The target is a peptidase inhibitor family I36 protein from Nocardia, or possibly one domain of it. The site combines aromatic side chains on its strands with acidic residues in nearby loops and a helix.

Target sequence: MMSVRRILAALTVAAAAATTGTVLYAAPAAAQPCPEGKLCLWVDPDAGGRALTLGAGQNIAGLEQPYFQNVNSLFNNTDENVCFYTDPDFTGDSVGVAGHQFIGDTETELPIGSNISSVRWETC

Starting minibinder, 72 residues: RFVSKEALREFVDEVEREHPEVADAPLLALLRTLAEQKGAPSLRGVEHIARRLAKKAPEVKPIVDRFIERVQ

Predicted starting complex, target first:
């Protein structure tokens, strides 16, 4: 009864490793880390997909791909307020997210949706 | 308020044991990370993530509700 859907999906990825450069990527280890003091941004809802981790106070004037205008969930695991902006350089529309808030689907939970281009640690 | 890492780990283990179909959910993996990191995780963060898990996977809601009642 093997769970073909879970382990074999991993197994098909392992078959890909058999076809290419190997071992690929050990990335899974950091897949979902978001320890205290960090803000984590994900490309898919519900902490799915690639994660970008920032420390409190780390302003980003322009998110890079794949996160530019493509942040679909986030966890502010800090004690500080953070603001997300729709345009680079902290311009455009904005929304604030308080400390320890998890937003599982930015498109339905934030007024600016997933269209986040810059991040600044302030109250807005 | 903080949640003990032991309580959070027991919760994650129960979800995985009783509902193996959600064992690979990223939200559950995030909760396990919080149970294993340094320092006790914030109750606000843990509660938010657990409630989101229950919304996405309604079958685990009874386990989530009991956990939240226990740690609040």
């Amino acid at each position: 009864m093997m769970s073909v859907r879970r382990i074999l999906a991993a197994l098909t990825v392992a078959a890909a490793a058999a076809t290419t450069g190997t071992v690929l990527y050990a990335a899974p280890a950091a897949a979902q880390p978001c320890p205290e003091g960090k803000l984590c941004l994900w490309v898919d809802p519900d902490a799915g997909g690639r994660a970008l981790t920032l420390g409190a106070g780390q302003n980003i004037a322009g998110l890079e791909q794949p996160y530019f205008q493509n942040v679909n969930s986030l966890f502010n695991n800090t004690d500080e307020n953070v603001c997300f902006y729709t345009d680079p350089d902290f311009t455009g529309d904005s929304v604030g997210v308080a400390g320890h808030q998890f937003i599982g689907d930015t498109e339905t939970e934030l007024p600016i949706g997933s269209n986040i281009s810059s991040v600044r640690w302030e109250t807005c | 308020r903080f949640v003990s890492k032991e309580a959070l780990r027991e919760f994650v283990d129960e979800v995985e044991r009783e509902h193996p179909e959600v064992a690979d959910a990223p939200l559950l993996a995030l909760l396990r990370t919080l149970a294993e990191q340094k320092g006790a995780p914030s109750l606000r963060g843990v509660e938010h993530i657990a409630r989101r898990l229950a919304k996405k996977a309604p079958e685990v809601k009874p386990i989530v509700d009991r956990f939240i009642e226990r740690v609040q």

All structures and binding effects here are computed rather than measured, so they may be mistaken. The binder engages mainly through helices 2 and 3. Substitutions always refer to the binder, and each variant is compared with its parent, the best design so far.

## Variant 1: T33A/H48K

T33 in helix 2 rests against target P33, while H48 in helix 3 touches target Q101 and hydrogen-bonds to the F102 backbone. The pair confers improved predicted binding and becomes the parent. A33 keeps its contact, and K48 only grazes target Q101, F102 and E109. A positive charge near that glutamate may help, but the contacts offer no clear explanation.

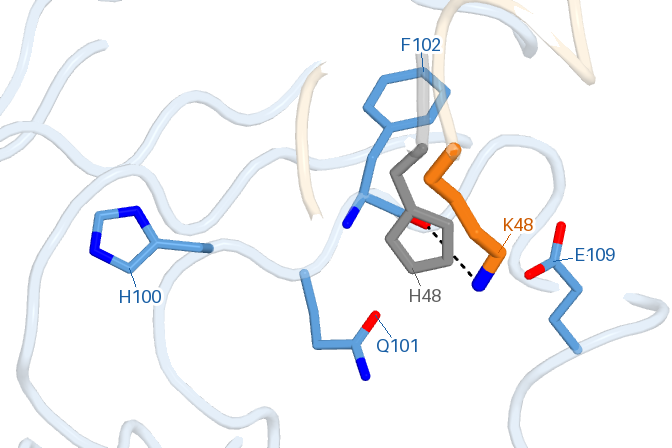
H48K beside target Q101, F102 and E109, with the old side chain gray, the new one orange and target residues blue. Here and below, any dashes link polar atoms that lie close in one sampled model; the text follows the consensus of the predictions, so the two can differ.

## Variant 2: I49P/R52L

In helix 3, I49 lies against target F75 and F102, and R52 forms salt bridges with target D46 and E109. Predicted binding deteriorates sharply. No reliable pose emerges, plausibly because proline disrupts the helix and leucine cannot pair with either acid.

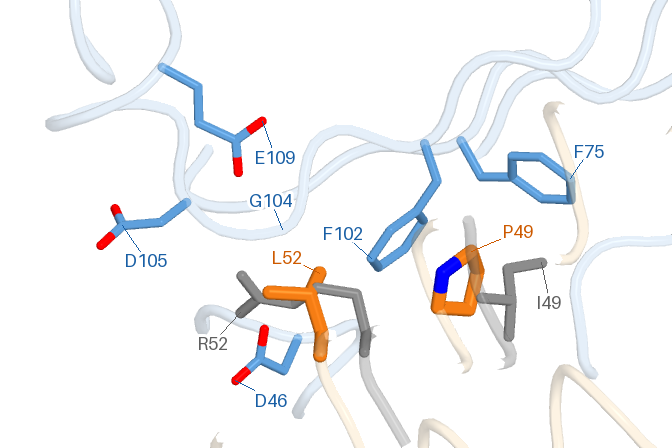
I49P/R52L near target D46, F75, F102 and E109.

## Variant 3: R52K/K56Q

R52 and K56, a helical turn apart, both pair with target D46. Computed affinity turns out far lower, with no dependable placement of the binder. Glutamine removes a charge and lysine lacks arginine's broad hydrogen-bonding group, so the hold on that aspartate probably weakens.

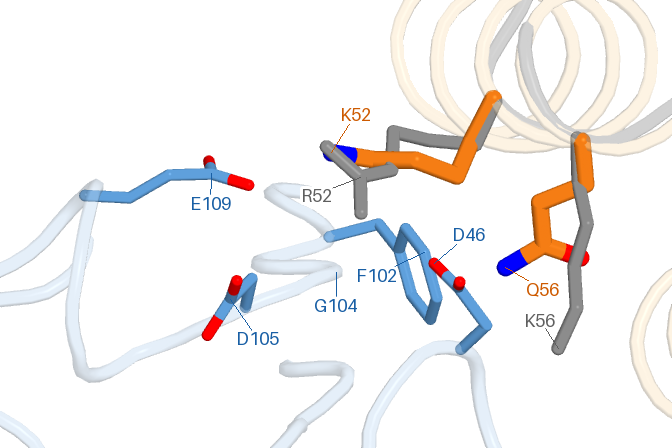
R52K/K56Q overlaid on the parent's pose, with target D46 and E109.

## Variant 4: L27A/R52H

L27 in helix 2 contacts target D46 and F102, as does R52, which also reaches target E109. Judged against the parent, the pair confers diminished predicted binding. A27 makes a backbone hydrogen bond to target D46 but loses F102. H52 hydrogen-bonds to the same aspartate and forms neither salt bridge. Lost packing and lost charge could both contribute.

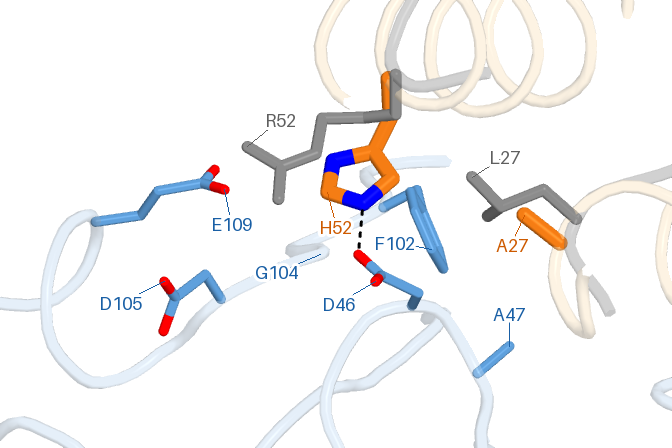
L27A/R52H beside target D46, F102 and G104.

## Variant 5: L27D/K56R

L27 sits against target D46 and F102, and K56 pairs with that aspartate. Modelled binding deteriorates severely, and the pose is uncertain. Since arginine preserves the charge, the likelier culprit is D27, which puts a carboxylate beside an acid and an aromatic ring.

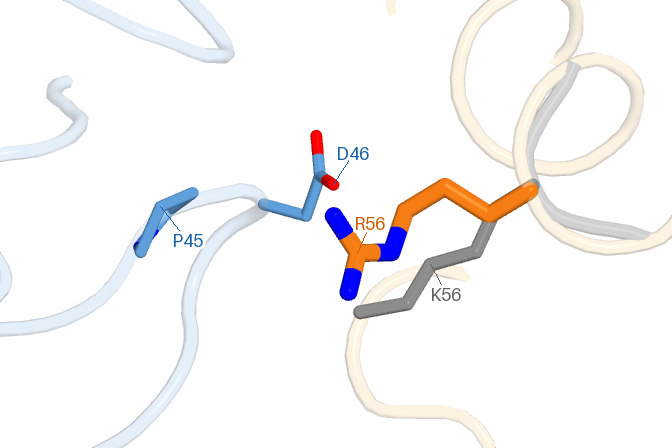
K56R overlaid on the parent's pose, with target P45 and D46.

## Variant 6: L30M/L34A

These helix 2 leucines cover aromatic residues, L30 meeting target W42 and F102, and L34 meeting target F75. Predicted affinity turns out much lower. No convincing complex forms. Alanine may leave a gap, and flexible methionine may fit less well than branched leucine.

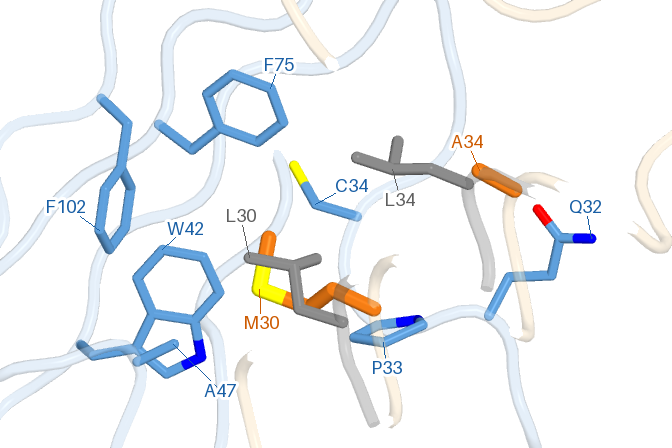
L30M/L34A near target W42, F75 and F102.

## Variant 7: P26E/L34Y

P26, early in helix 2, touches target G48, while L34 contacts target F75. The pair confers greatly diminished binding in the prediction. Without a trustworthy pose the cause is unclear, but tyrosine may be too bulky, and glutamate adds negative charge near a loop that already carries an acid.

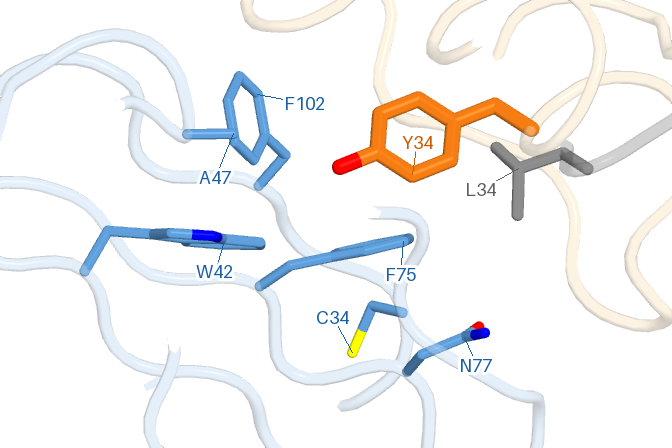
L34Y among target W42, F75 and N77.

## Variant 8: P26L/L30K

P26 borders target G48, and L30 nestles against target W42 and F102. Computed binding deteriorates steeply, leaving no well-defined pose. Burying a charged lysine in a nonpolar patch is a plausible cause, although losing the proline could also matter.

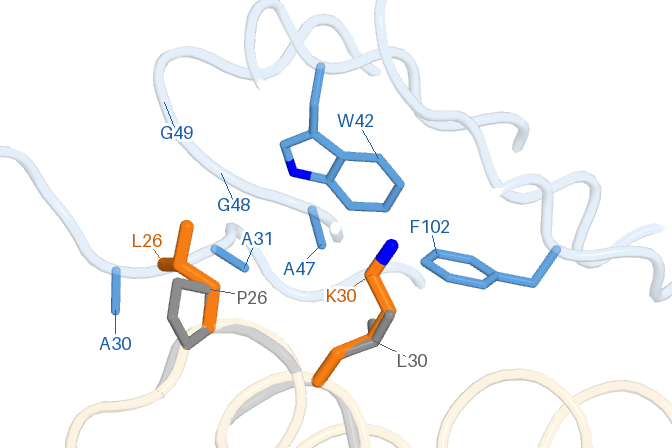
P26L/L30K overlaid on the parent's pose, with target W42, G48 and F102.

## Variant 9: L34W/S42Q

L34 contacts target F75, and S42, in the loop before helix 3, touches target H100. Expected affinity turns out far lower, and the binder cannot be placed reliably. Smaller and larger residues at binder position 34 have now both fared poorly, suggesting a close fit for leucine, though each comes with another substitution.

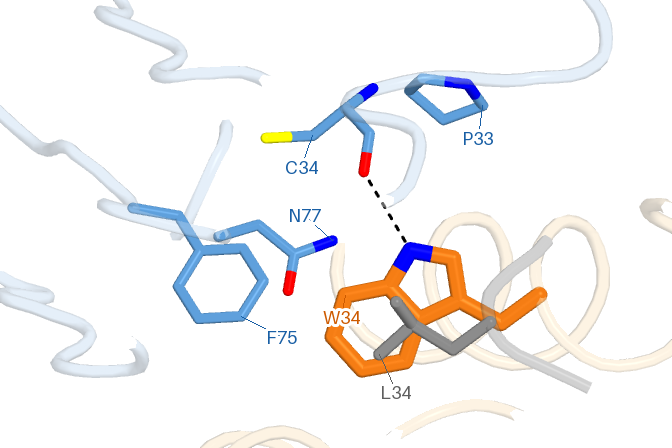
L34W near target C34, F75 and N77.

## Variant 10: L30M/K48R

L30 lies on target W42 and F102, while K48 only brushes target Q101, F102 and E109. Judged against the parent, predicted binding is greatly diminished, with no credible pose. Both variants containing L30M fare badly, which hints that shape matters as well as hydrophobicity, but neither isolates it.

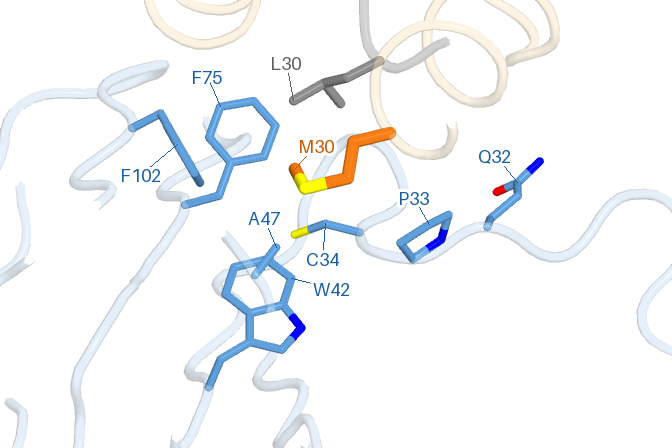
L30M near target P33, W42 and F102.

## Variant 11: R44Y/I49M

R44 in helix 3 hydrogen-bonds to the backbone of target G99 and touches H100 and Q101. Binder I49 contacts target F75 and F102. Predicted binding improves greatly, and this variant becomes the parent.

Y44 lies against target Q101 and hydrogen-bonds to it, while M49 retains both phenylalanine contacts. Elsewhere, binder P26 gains target A47 and binder L30 gains target P33, although R52 leaves target F102. Methionine may adapt better to the rings and let the helices settle, but the tyrosine could equally be responsible.

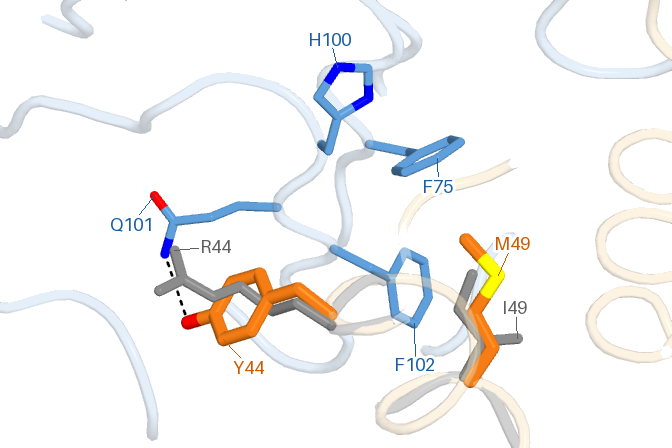
R44Y/I49M with target F75, Q101 and F102, the old binder overlaid on the new pose.

## Variant 12: D24L/G45Y

Loop residue D24 has no lasting target contact, and G45 in helix 3 shares a backbone hydrogen bond with target H100. Computed affinity turns out much lower. L24 stays unengaged, while Y45 contacts target F75 and H100. The backbone bond disappears, as do hydrogen bonds to target E36 and Q101, suggesting that the large ring wedges the surfaces apart.

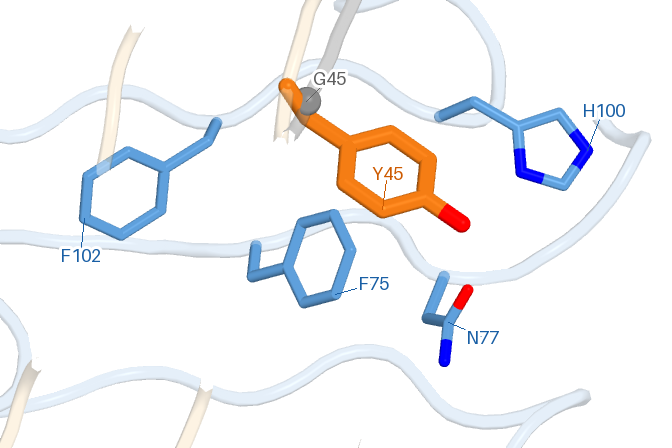
G45Y beside target F75 and H100.

## Variant 13: G39H/S42D/G45A/K56R

In the binder's loop, G39 makes a backbone hydrogen bond to target E36. S42 and G45 both meet target H100, and K56 pairs with target D46. Together the substitutions confer improved predicted binding, and all are carried forward.

H39 keeps the backbone bond and adds packing and further hydrogen bonding to target E36. A45 trades its backbone bond for contact with target F75. D42 and R56 preserve their predecessors' contacts, while Y44 loses target Q101. The histidine's added contacts and the alanine's small methyl group may explain the gain, but neither is tested alone.

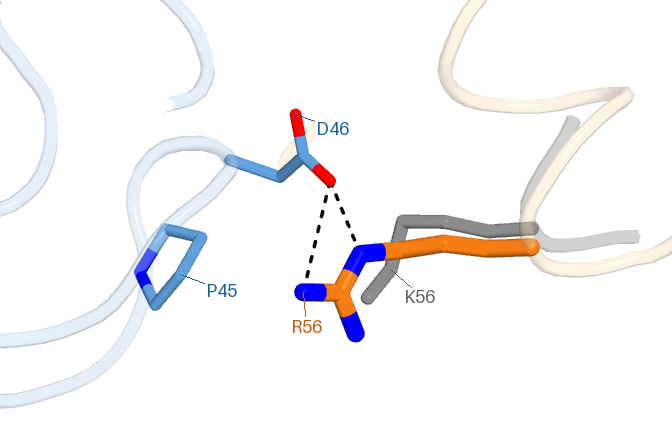
K56R beside target P45 and D46.

## Variant 14: L27A/A29G/H39Y/R56L

L27 contacts target D46 and F102, and A29 in helix 2 skims target P33. H39 hydrogen-bonds to target E36, and R56 pairs with target D46. Modelled binding deteriorates sharply, and the pose shifts.

A27 and G29 hardly reach the target. Y39 and L56 still touch their partners, but without the hydrogen bonds or salt bridge, and binder R52 loses its bridge to target E109. The drop probably reflects several anchors weakening at once.

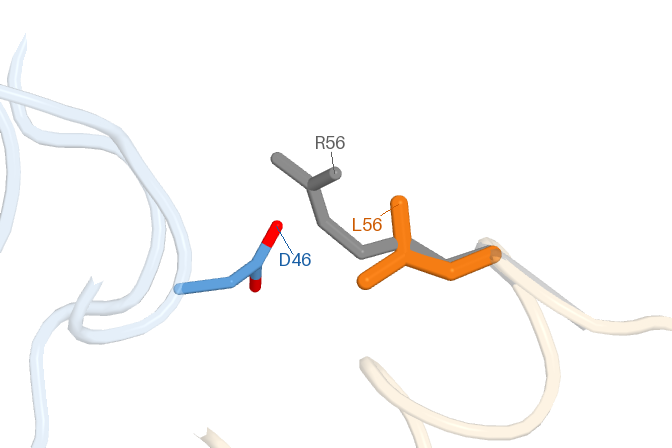
R56L with target D46, the old binder overlaid on the new pose.

## Variant 15: E36R/Q37H

Binder E36 ends helix 2 and grazes target Q32. Its loop neighbour Q37 touches target E36 and hydrogen-bonds to target N77. Predicted affinity turns out far lower. R36 remains peripheral, while H37 keeps those contacts and adds target C34 and P35. Binder L30 does lose target W42, so gains at the rim may come at the core's expense, though the contacts only partly explain so large a drop.

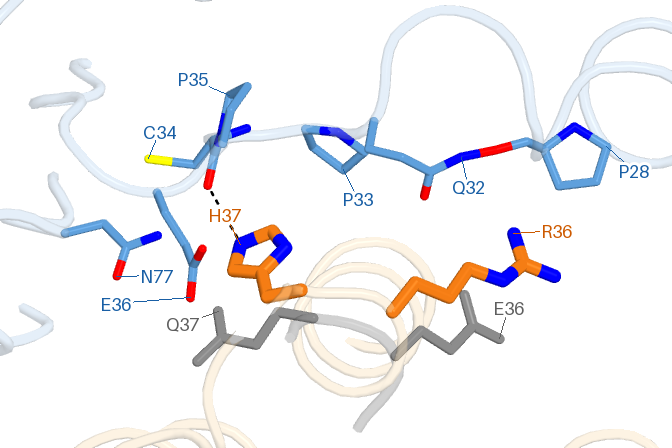
E36R/Q37H near target Q32, C34, E36 and N77.

## Variant 16: M49I/R52K

M49 covers target F75 and F102, and R52 bridges target D46 and E109. The pair confers diminished predicted binding. I49 reaches only target F102, and K52 pairs only with target D46. Binder L30 also exchanges target W42 for F75. Arginine seems better at spanning both acids, though altered packing may share the blame.

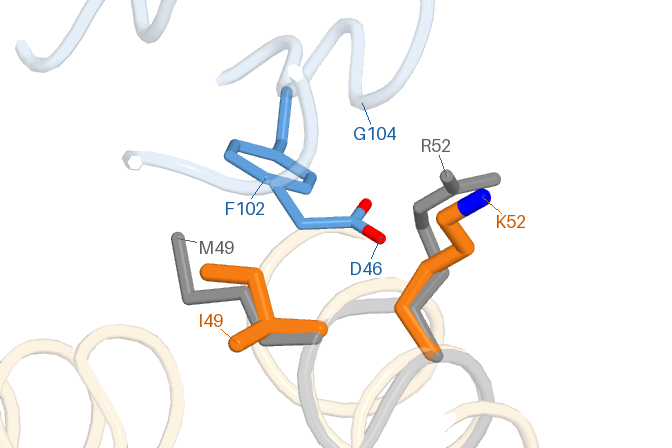
M49I/R52K with target D46, F102 and G104, the old binder overlaid on the new pose.

## Variant 17: L30Y/D42T

L30 sits among target P33, W42 and F102, and binder D42 touches target H100. Expected binding deteriorates severely, and no reliable pose is found. Tyrosine probably crowds the space that leucine fills, although an effect of threonine cannot be excluded.

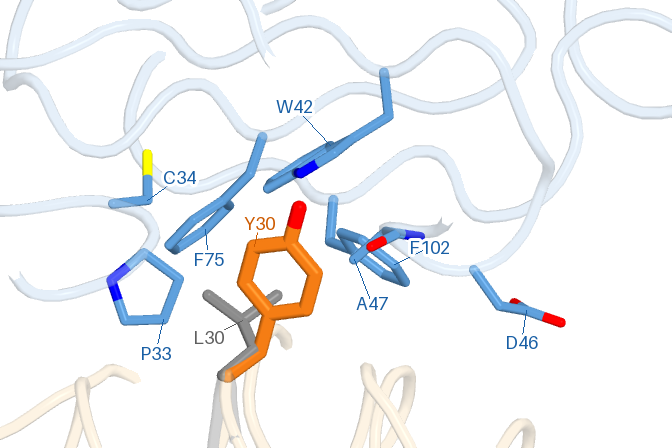
L30Y overlaid on the parent's pose, with target P33, W42 and F102.

## What the predictions favor

The best design is variant 13, which carries T33A/G39H/S42D/R44Y/G45A/H48K/I49M/K56R. Its interface is modelled with confidence, and it is predicted to bind far better than the start.

Final sequence: RFVSKEALREFVDEVEREHPEVADAPLLALLRALAEQKHAPDLYAVEKMARRLAKRAPEVKPIVDRFIERVQ

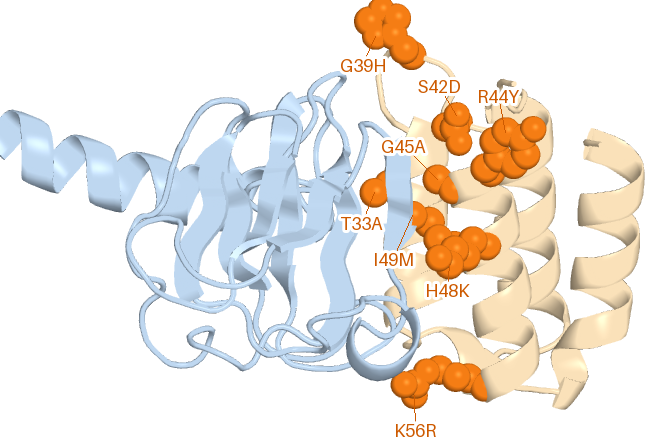
The final complex, with the target pale blue, the binder pale orange and side chains that differ from the start as orange spheres.

Because substitutions always come in groups here, preferences at single positions are inferences. The predictions favor a nonaromatic, hydrophobic core over target W42, F75 and F102, with leucines at binder positions 27, 30 and 34, methionine at 49 and a small residue at 45.

Around that core, they favor positive charge on helix 3. In the final model, binder R52 spans target D46 and E109, with R56 also pairing with the aspartate and K48 with the glutamate. The binder's loop is best served by hydrogen-bonding side chains, Q37 for target N77 and H39 for target E36.

The predictions argue against charges at binder positions 27 and 30, aromatic rings at 30, 34 and 45, trimming the core leucines, proline within helix 3, and neutral residues at 52 and 56. Even conservative swaps such as L30M and R52K appear only in variants predicted to bind more weakly.